# Designing a minibinder against a bacterial DUF385 domain-containing protein

Our target is a bacterial DUF385 domain-containing protein: MVLDIKSPSSFITKVSTISRKSNELRTVKLRVVYKDGFFYLTRRNKDSSWYKNLLKNQYAEIEINNNLLKGEASEMLDEKEKLEISKIKFADERSYEQRFGFRLGIREKIK

We start from this minibinder: MKFSPEEKRRLRERLKREPRPEVRRELRARFAGYSNFPAVQAAMEEFFAALDAGADLEQLEDLLDELIEKIEAAQ

This is the structural model for those sequences.
Amino acid sequence: MVLDIKSPSSFITKVSTISRKSNELRTVKLRVVYKDGFFYLTRRNKDSSWYKNLLKNQYAEIEINNNLLKGEASEMLDEKEKLEISKIKFADERSYEQRFGFRLGIREKIK
Amino acid sequence: MKFSPEEKRRLRERLKREPRPEVRRELRARFAGYSNFPAVQAAMEEFFAALDAGADLEQLEDLLDELIEKIEAAQ
């Protein structure tokens, strides 16, 4: 897979997860981090639909430069990794606050 | 134009503490002067649509960050 994305970078885009309740795709816009071939989806706490969805079903889709990509998310467990991602995501005081999240590995382009 | 770090933090605190109708009114007024830039207008539409749809705080912060970045780039 060839992606024309600066590494590292941070940008807003659409991410879709499989609803744990309906088993249908649900889309949300969030700021994601790209680093060395992986996308990272982070937030302050685990209390959101998309976070809970990924805990149950690791499938995700992400929109990049008019491409729709699919892949598998794995929850970040390493505290240093979480902080590193926050430093890429934010340019302000939030850069030193680690967040919960997932590393999304891309399997293939859907379209 | 650049927003100071303190102003950006203050805007995020408004999202956290103030009722959504008040946030909508205040931020529309605050950003009205930048709506002539297409990228800013698009980011404003997304932010306010999410606000009206009941998006959670962190999603709104992401969209606000994007809006501010577009305003800063438009200068």

Every structure and binding outcome here is a computational prediction, and none has been measured.

## The face of helix 4

We begin on the binder's fourth helix by changing Gln59 to Asp, which is predicted to impair binding. The glutamine rests against the target's Val28, whereas the shorter aspartate only grazes Val28, Leu30 and Trp50. We seem to give up packing and introduce a charge that finds no partner in this pose. The starting sequence remains our working design.

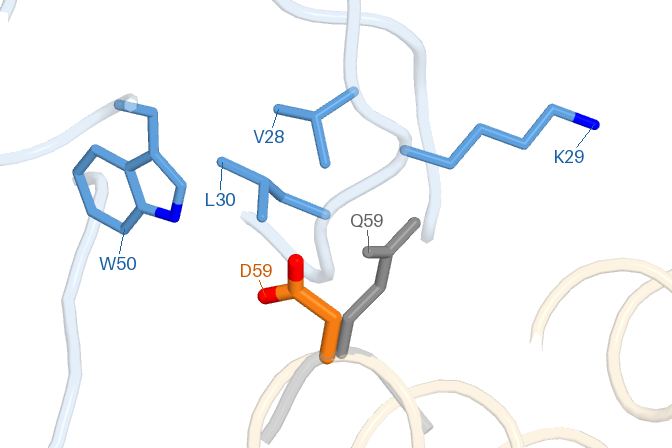
Binder Gln59 to Asp, with the old side chain in gray, the new one in orange, and target Val28, Lys29, Leu30 and Trp50 in blue. Throughout, dashed lines are the polar contacts of just the one model drawn; the text follows the consensus of the predictions, so the two can differ.

Next we make two replacements, Leu63 to Lys and Glu66 to Lys, and they are expected to hurt badly. Lys63 just brushes the target's Lys29, and position 66 loses most of its contact with the target's Ile12. Adding positive charge near a target lysine is a plausible cause, although we cannot separate the two effects.

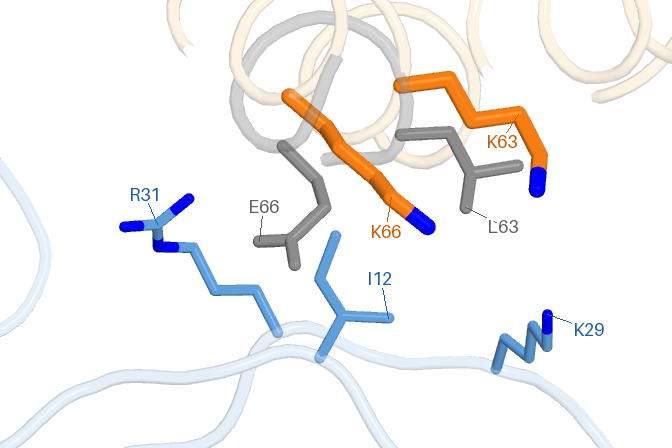
Binder Leu63 to Lys and Glu66 to Lys, with target Ile12, Lys29 and Arg31.

What about Glu58 to Gln? This step is predicted to diminish binding. The glutamate lies against the target's Arg43 and Arg44, hydrogen-bonds to the backbone of Arg44, and forms salt bridges with Arg43 and Arg99. Glutamine keeps the backbone bond and hydrogen-bonds to Arg99, but cannot form salt bridges. Since the shapes are so similar, the charge probably matters.

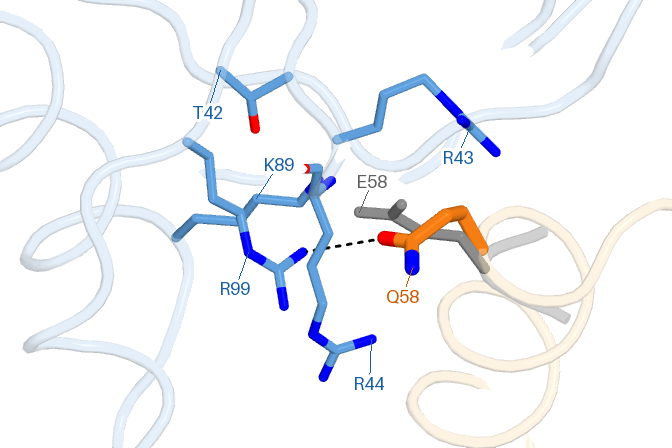
Binder Glu58 to Gln, with target Arg43, Arg44 and Arg99.

At the same position, Glu58 to Tyr is predicted to impair binding severely. The variant cannot be placed reliably on the target, so we have no new contacts to read. Presumably a bulky, neutral ring is a poor substitute for a carboxylate among arginines. We keep the starting sequence.

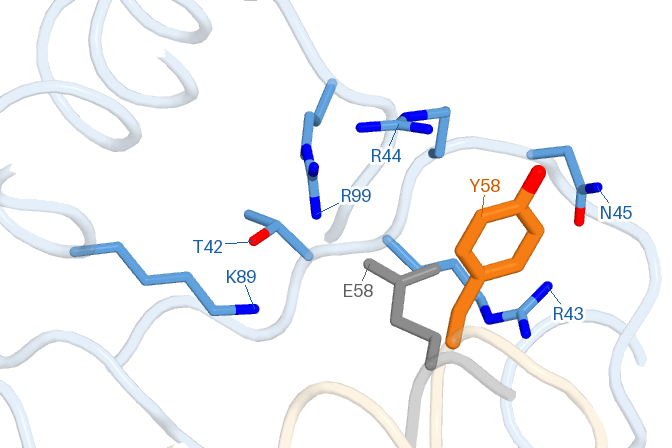
Binder Glu58 to Tyr, with target Arg43, Arg44, Asn45 and Arg99.

## The edge of the interface at helix 1

Over on helix 1 we change Pro5 to Leu, and this is expected to help. Proline has no lasting contact with the target, and leucine only skims its Ala91 and Asp92. Such light contact explains little, though removing a proline might also alter the start of the helix. Leu5 joins the working design.

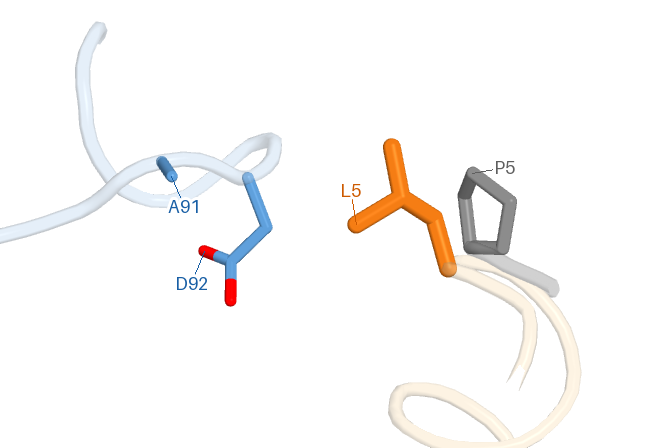
Binder Pro5 to Leu, with target Ala91 and Asp92.

## Helices 3 and 4 and the loop between them

Now we combine Glu46 to Gln, Leu57 to Pro and Gln59 to Asp. Together they are predicted to boost binding, and we carry all three forward. Position 46 stays against the target's Lys29, trading a salt bridge for a hydrogen bond, while position 57 has no steady contact before or after. Asp59 now sits against the target's Leu30, forms a salt bridge with Arg43 and hydrogen-bonds to Trp50. The binder's Asp62 also gains a salt bridge with the target's Lys89.

Remember that Asp59 alone is expected to hurt the starting design. Perhaps proline, which often suits the first turn of a helix, helps position it here, but no variant isolates that effect.

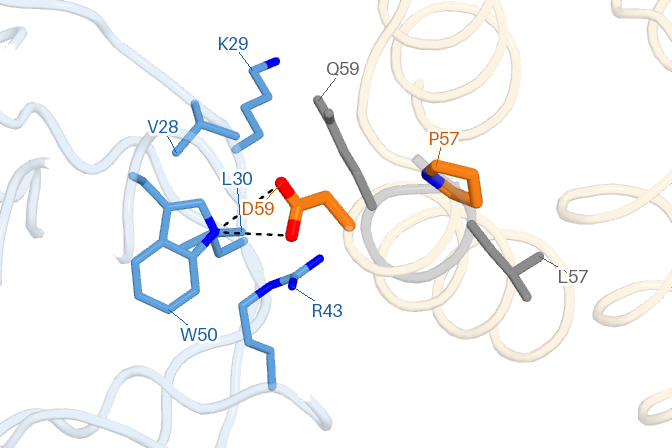
Binder Leu57 to Pro and Gln59 to Asp, with target Val28, Leu30, Arg43 and Trp50.

Our next step pairs Asp56 to Gly with Glu69 to Ile, and it is predicted to diminish binding sharply. Asp56, in the loop, forms a salt bridge with the target's Arg43, and Glu69 does the same with its Arg31. Glycine loses contact, and isoleucine scarcely reaches Arg31. Either lost charge could matter, as could a more flexible loop, so both acids stay.

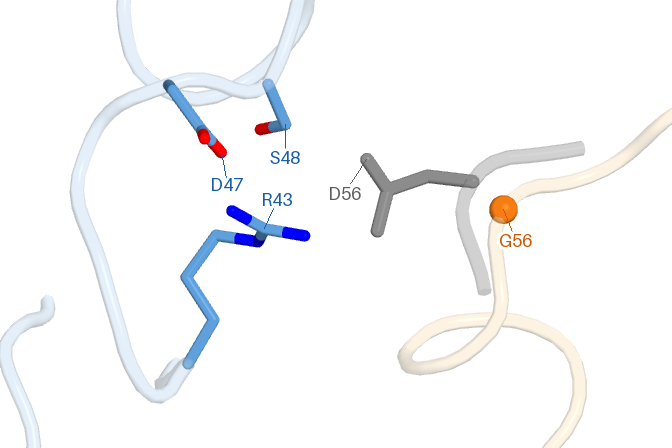
Binder Asp56 to Gly, with target Arg43, Asp47 and Ser48.

Then comes Leu63 to Asp, which is expected to hurt a great deal. In the working design, this leucine nestles against the target's Ile12, and with aspartate no dependable pose emerges. The likely lesson is that even among so many basic residues, a hydrophobic spot is a poor home for an acid. We retain the leucine.

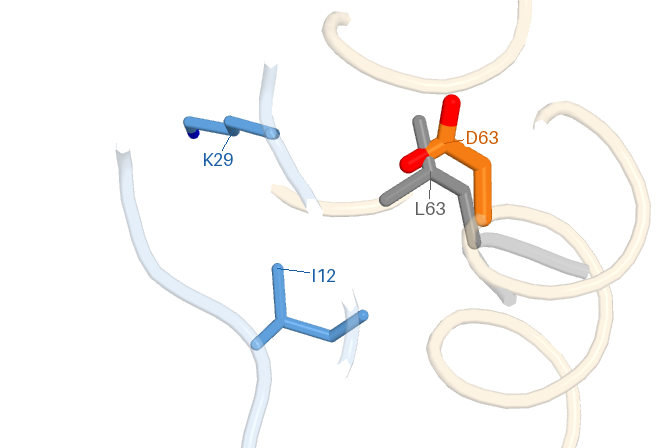
Binder Leu63 to Asp, with target Ile12 and Lys29.

On helix 3, Met44 to Lys leaves predicted binding essentially unchanged. Neither side chain engages the target. A salt bridge appears between the binder's Glu61 and the target's Arg44 without evident benefit, and the working design keeps its methionine.

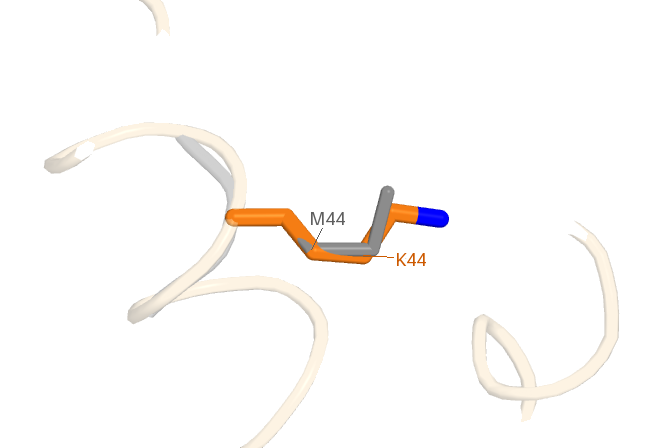
Binder Met44 to Lys, with no target residue near enough to show.

## Contacts across helices 1, 3 and 4

Let us take Arg12 to Met, Asp59 to Thr and Glu66 to Arg together. This combination is predicted to impair binding greatly, and it yields no trustworthy pose. Each original residue pairs with opposite charge on the target: Arg12 with Asp92 and Glu93, Asp59 with Arg43, and Glu66 with Arg31. Neutralizing two and reversing the third probably spoils that match, though we cannot apportion the loss. We keep none of them.

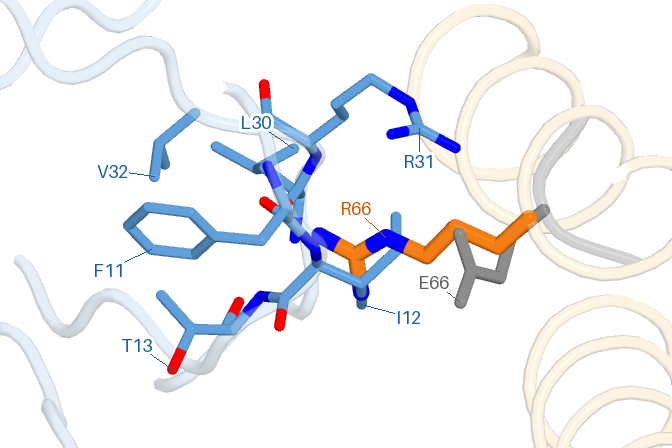
Binder Glu66 to Arg, with the variant overlaid on the earlier design's pose beside target Ile12, Leu30 and Arg31.

On its own, Glu61 to Leu is expected to hurt substantially. The glutamate forms a salt bridge with the target's Arg94, while leucine finds no steady partner. Elsewhere, the binder's Arg12 loses its bridge to the target's Glu93, and the binder's Asp62 loses its hydrogen bond to the target's Arg31 backbone. Glu61 may therefore steady a wider network, and it stays.

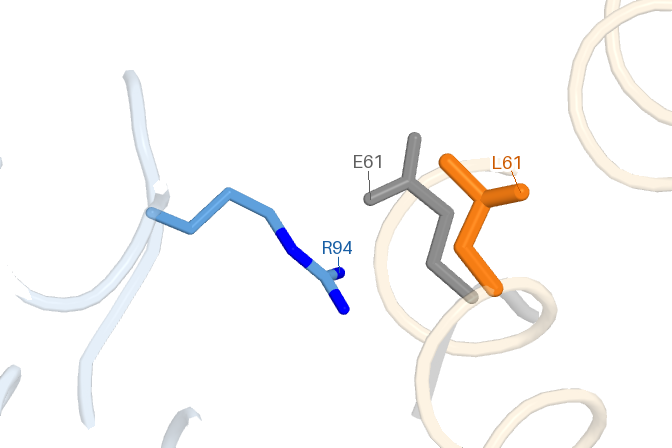
Binder Glu61 to Leu, with target Arg94.

Suppose we change Asp62 to Leu along with Glu66 to Arg. The pair is predicted to diminish binding strongly. Leu62 fits against the target's Ile12, Leu30 and Arg31, but gives up the aspartate's backbone hydrogen bond to Arg31 and salt bridge with Lys89. Arg66 loses the glutamate's contacts with the target's Ile12 and Arg31, and ends up near its Lys29, where repulsion is likely. We set the pair aside.

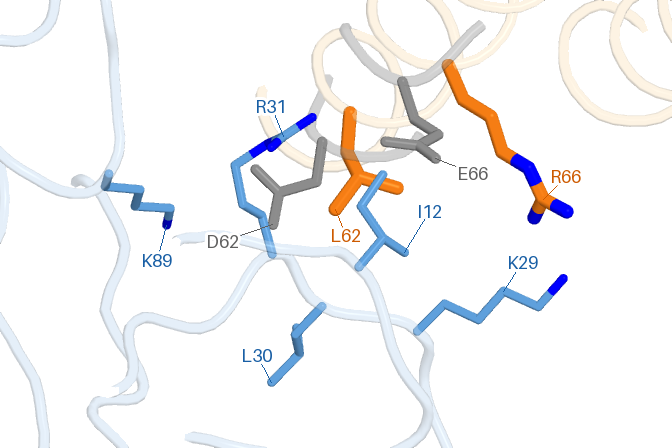
Binder Asp62 to Leu and Glu66 to Arg, with target Ile12, Lys29, Leu30, Arg31 and Lys89.

And Asp62 to Leu alone? It too is predicted to impair binding severely, so a large loss does not require Arg66. The leucine lies against the target's Ile12, Lys29, Leu30 and Arg31, yet that packing apparently cannot repay the lost hydrogen bond and salt bridge. Touching more of the target is not necessarily an advantage, and we keep Asp62.

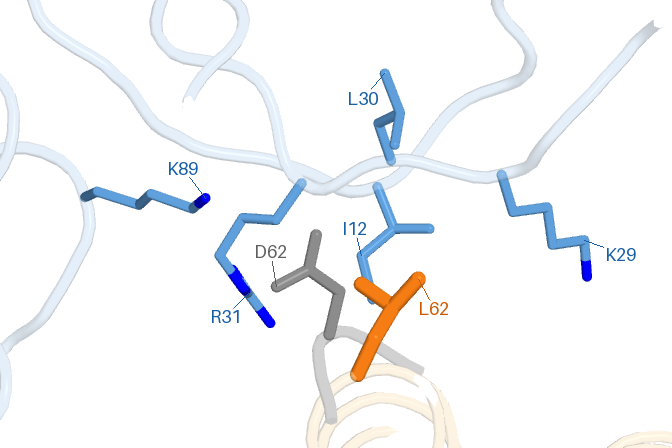
Binder Asp62 to Leu, with target Ile12, Lys29, Leu30, Arg31 and Lys89.

The following step, Arg12 to Asn with Gln46 to Phe, is expected to hurt. Asparagine loses the arginine's salt bridges to the target's Asp92 and Glu93. Phenylalanine leans on the target's Ile12 and Lys29, but cannot hydrogen-bond to Lys29 as glutamine does. Again the polar contacts seem worth more than the added packing, although either replacement could be responsible. Neither is kept.

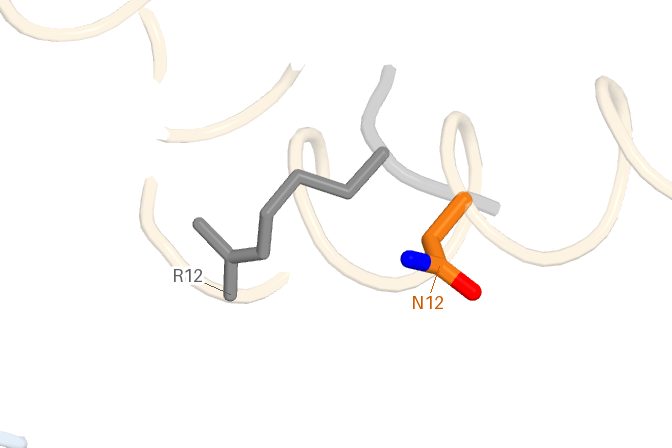
Binder Arg12 to Asn, with the old binder overlaid on the new pose and no target residue near enough to show.

## The periphery on helices 2 and 3

We turn to Glu26 to Arg and Ala49 to Ser, which together are predicted to improve binding. Neither position makes steady contact with the target, before or after. Elsewhere, the binder's Glu61 gains a salt bridge with the target's Arg44, and the binder's Asp56 is no longer close to the target's like-charged Asp47. But those shifts also occur in variants that fare poorly, so the contacts do not explain the gain. Both replacements enter the working design.

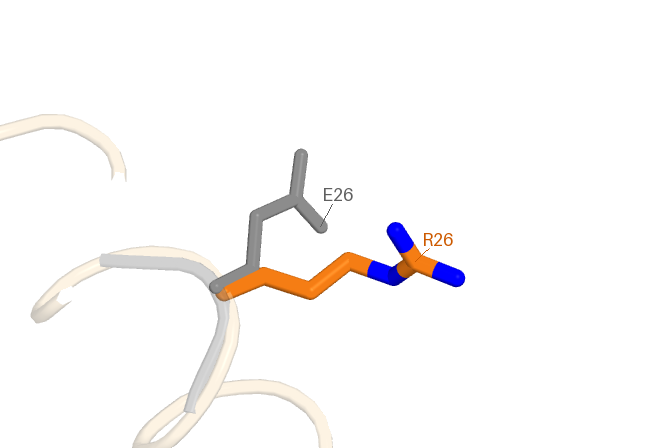
Binder Glu26 to Arg, with no target residue near enough to show.

On this new background we revisit Met44 to Lys, and it is expected to make no real difference. Position 44 still has no partner on the target, which probably accounts for its tolerance. Methionine remains.

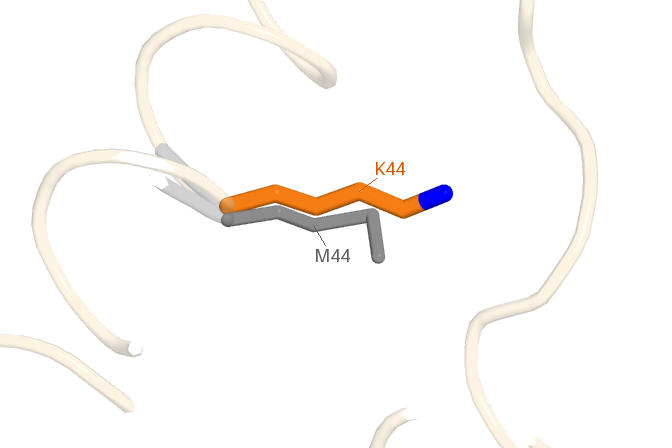
Binder Met44 to Lys, with no target residue within drawing range.

## Along helix 4

Back on helix 4, we combine Asp59 to Asn, Glu61 to Arg and Leu63 to Met. This step is predicted to diminish binding greatly. Asn59 loses the aspartate's links to the target's Arg43 and Trp50, and Arg61 loses the glutamate's salt bridges to the target's Arg44 and Arg94. Met63 preserves contact with the target's Ile12 and adds Lys29. The lost acids are the likelier cause, in keeping with Glu61 to Leu, but the effects are not separated. The working design stands.

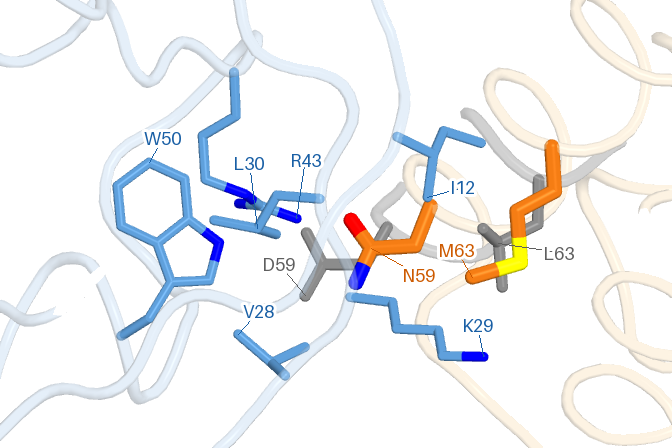
Binder Asp59 to Asn and Leu63 to Met, with target Ile12, Lys29, Arg43 and Trp50.

## The whole interface

The best design carries Pro5 to Leu, Glu26 to Arg, Glu46 to Gln, Ala49 to Ser, Leu57 to Pro and Gln59 to Asp. Together these are predicted to improve binding greatly over the start, and the interface is modelled with confidence.

Here is its sequence: MKFSLEEKRRLRERLKREPRPEVRRRLRARFAGYSNFPAVQAAMEQFFSALDAGADPEDLEDLLDELIEKIEAAQ

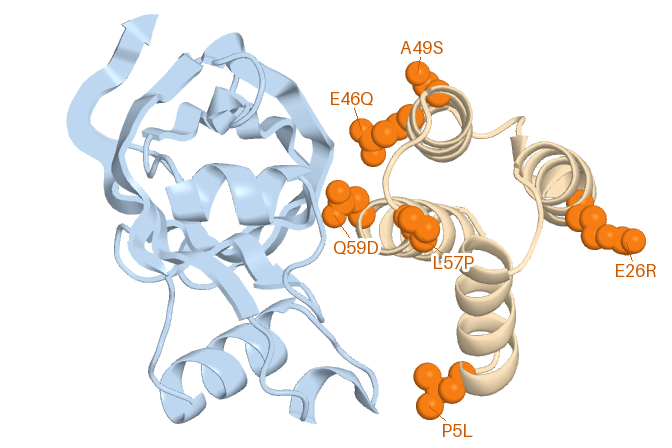
The complete complex, with the target in pale blue, the binder in pale orange, and side chains that differ from the start as orange spheres.

So what does this target want? The predictions favor an acidic face on helix 4, set against the target's arginines and lysines. Single replacements make the clearest case for the binder's Glu58, facing the target's Arg43 and Arg99; Glu61, facing Arg44 and Arg94; and Asp62, facing Lys89 and the Arg31 backbone. The binder's Asp56, Glu66 and Glu69 extend that face, though their support comes from combined replacements. Asp59 is favored only in a setting where it reaches the target's Arg43 and Trp50, here alongside the binder's Gln46 and Pro57.

The predictions also favor a hydrophobic leucine at binder position 63, against the target's Ile12. More tentatively, they favor an arginine at 12 for the target's Asp92 and Glu93, and a hydrogen-bonding side chain at 46 for its Lys29. The binder's Leu5, and Arg26 together with Ser49, are expected to help for reasons that remain unclear. What the predictions discourage is putting a charge at position 63, adding positive residues to the contact face of helix 4, or trading its paired acids for neutral or hydrophobic side chains, even ones that offer more packing.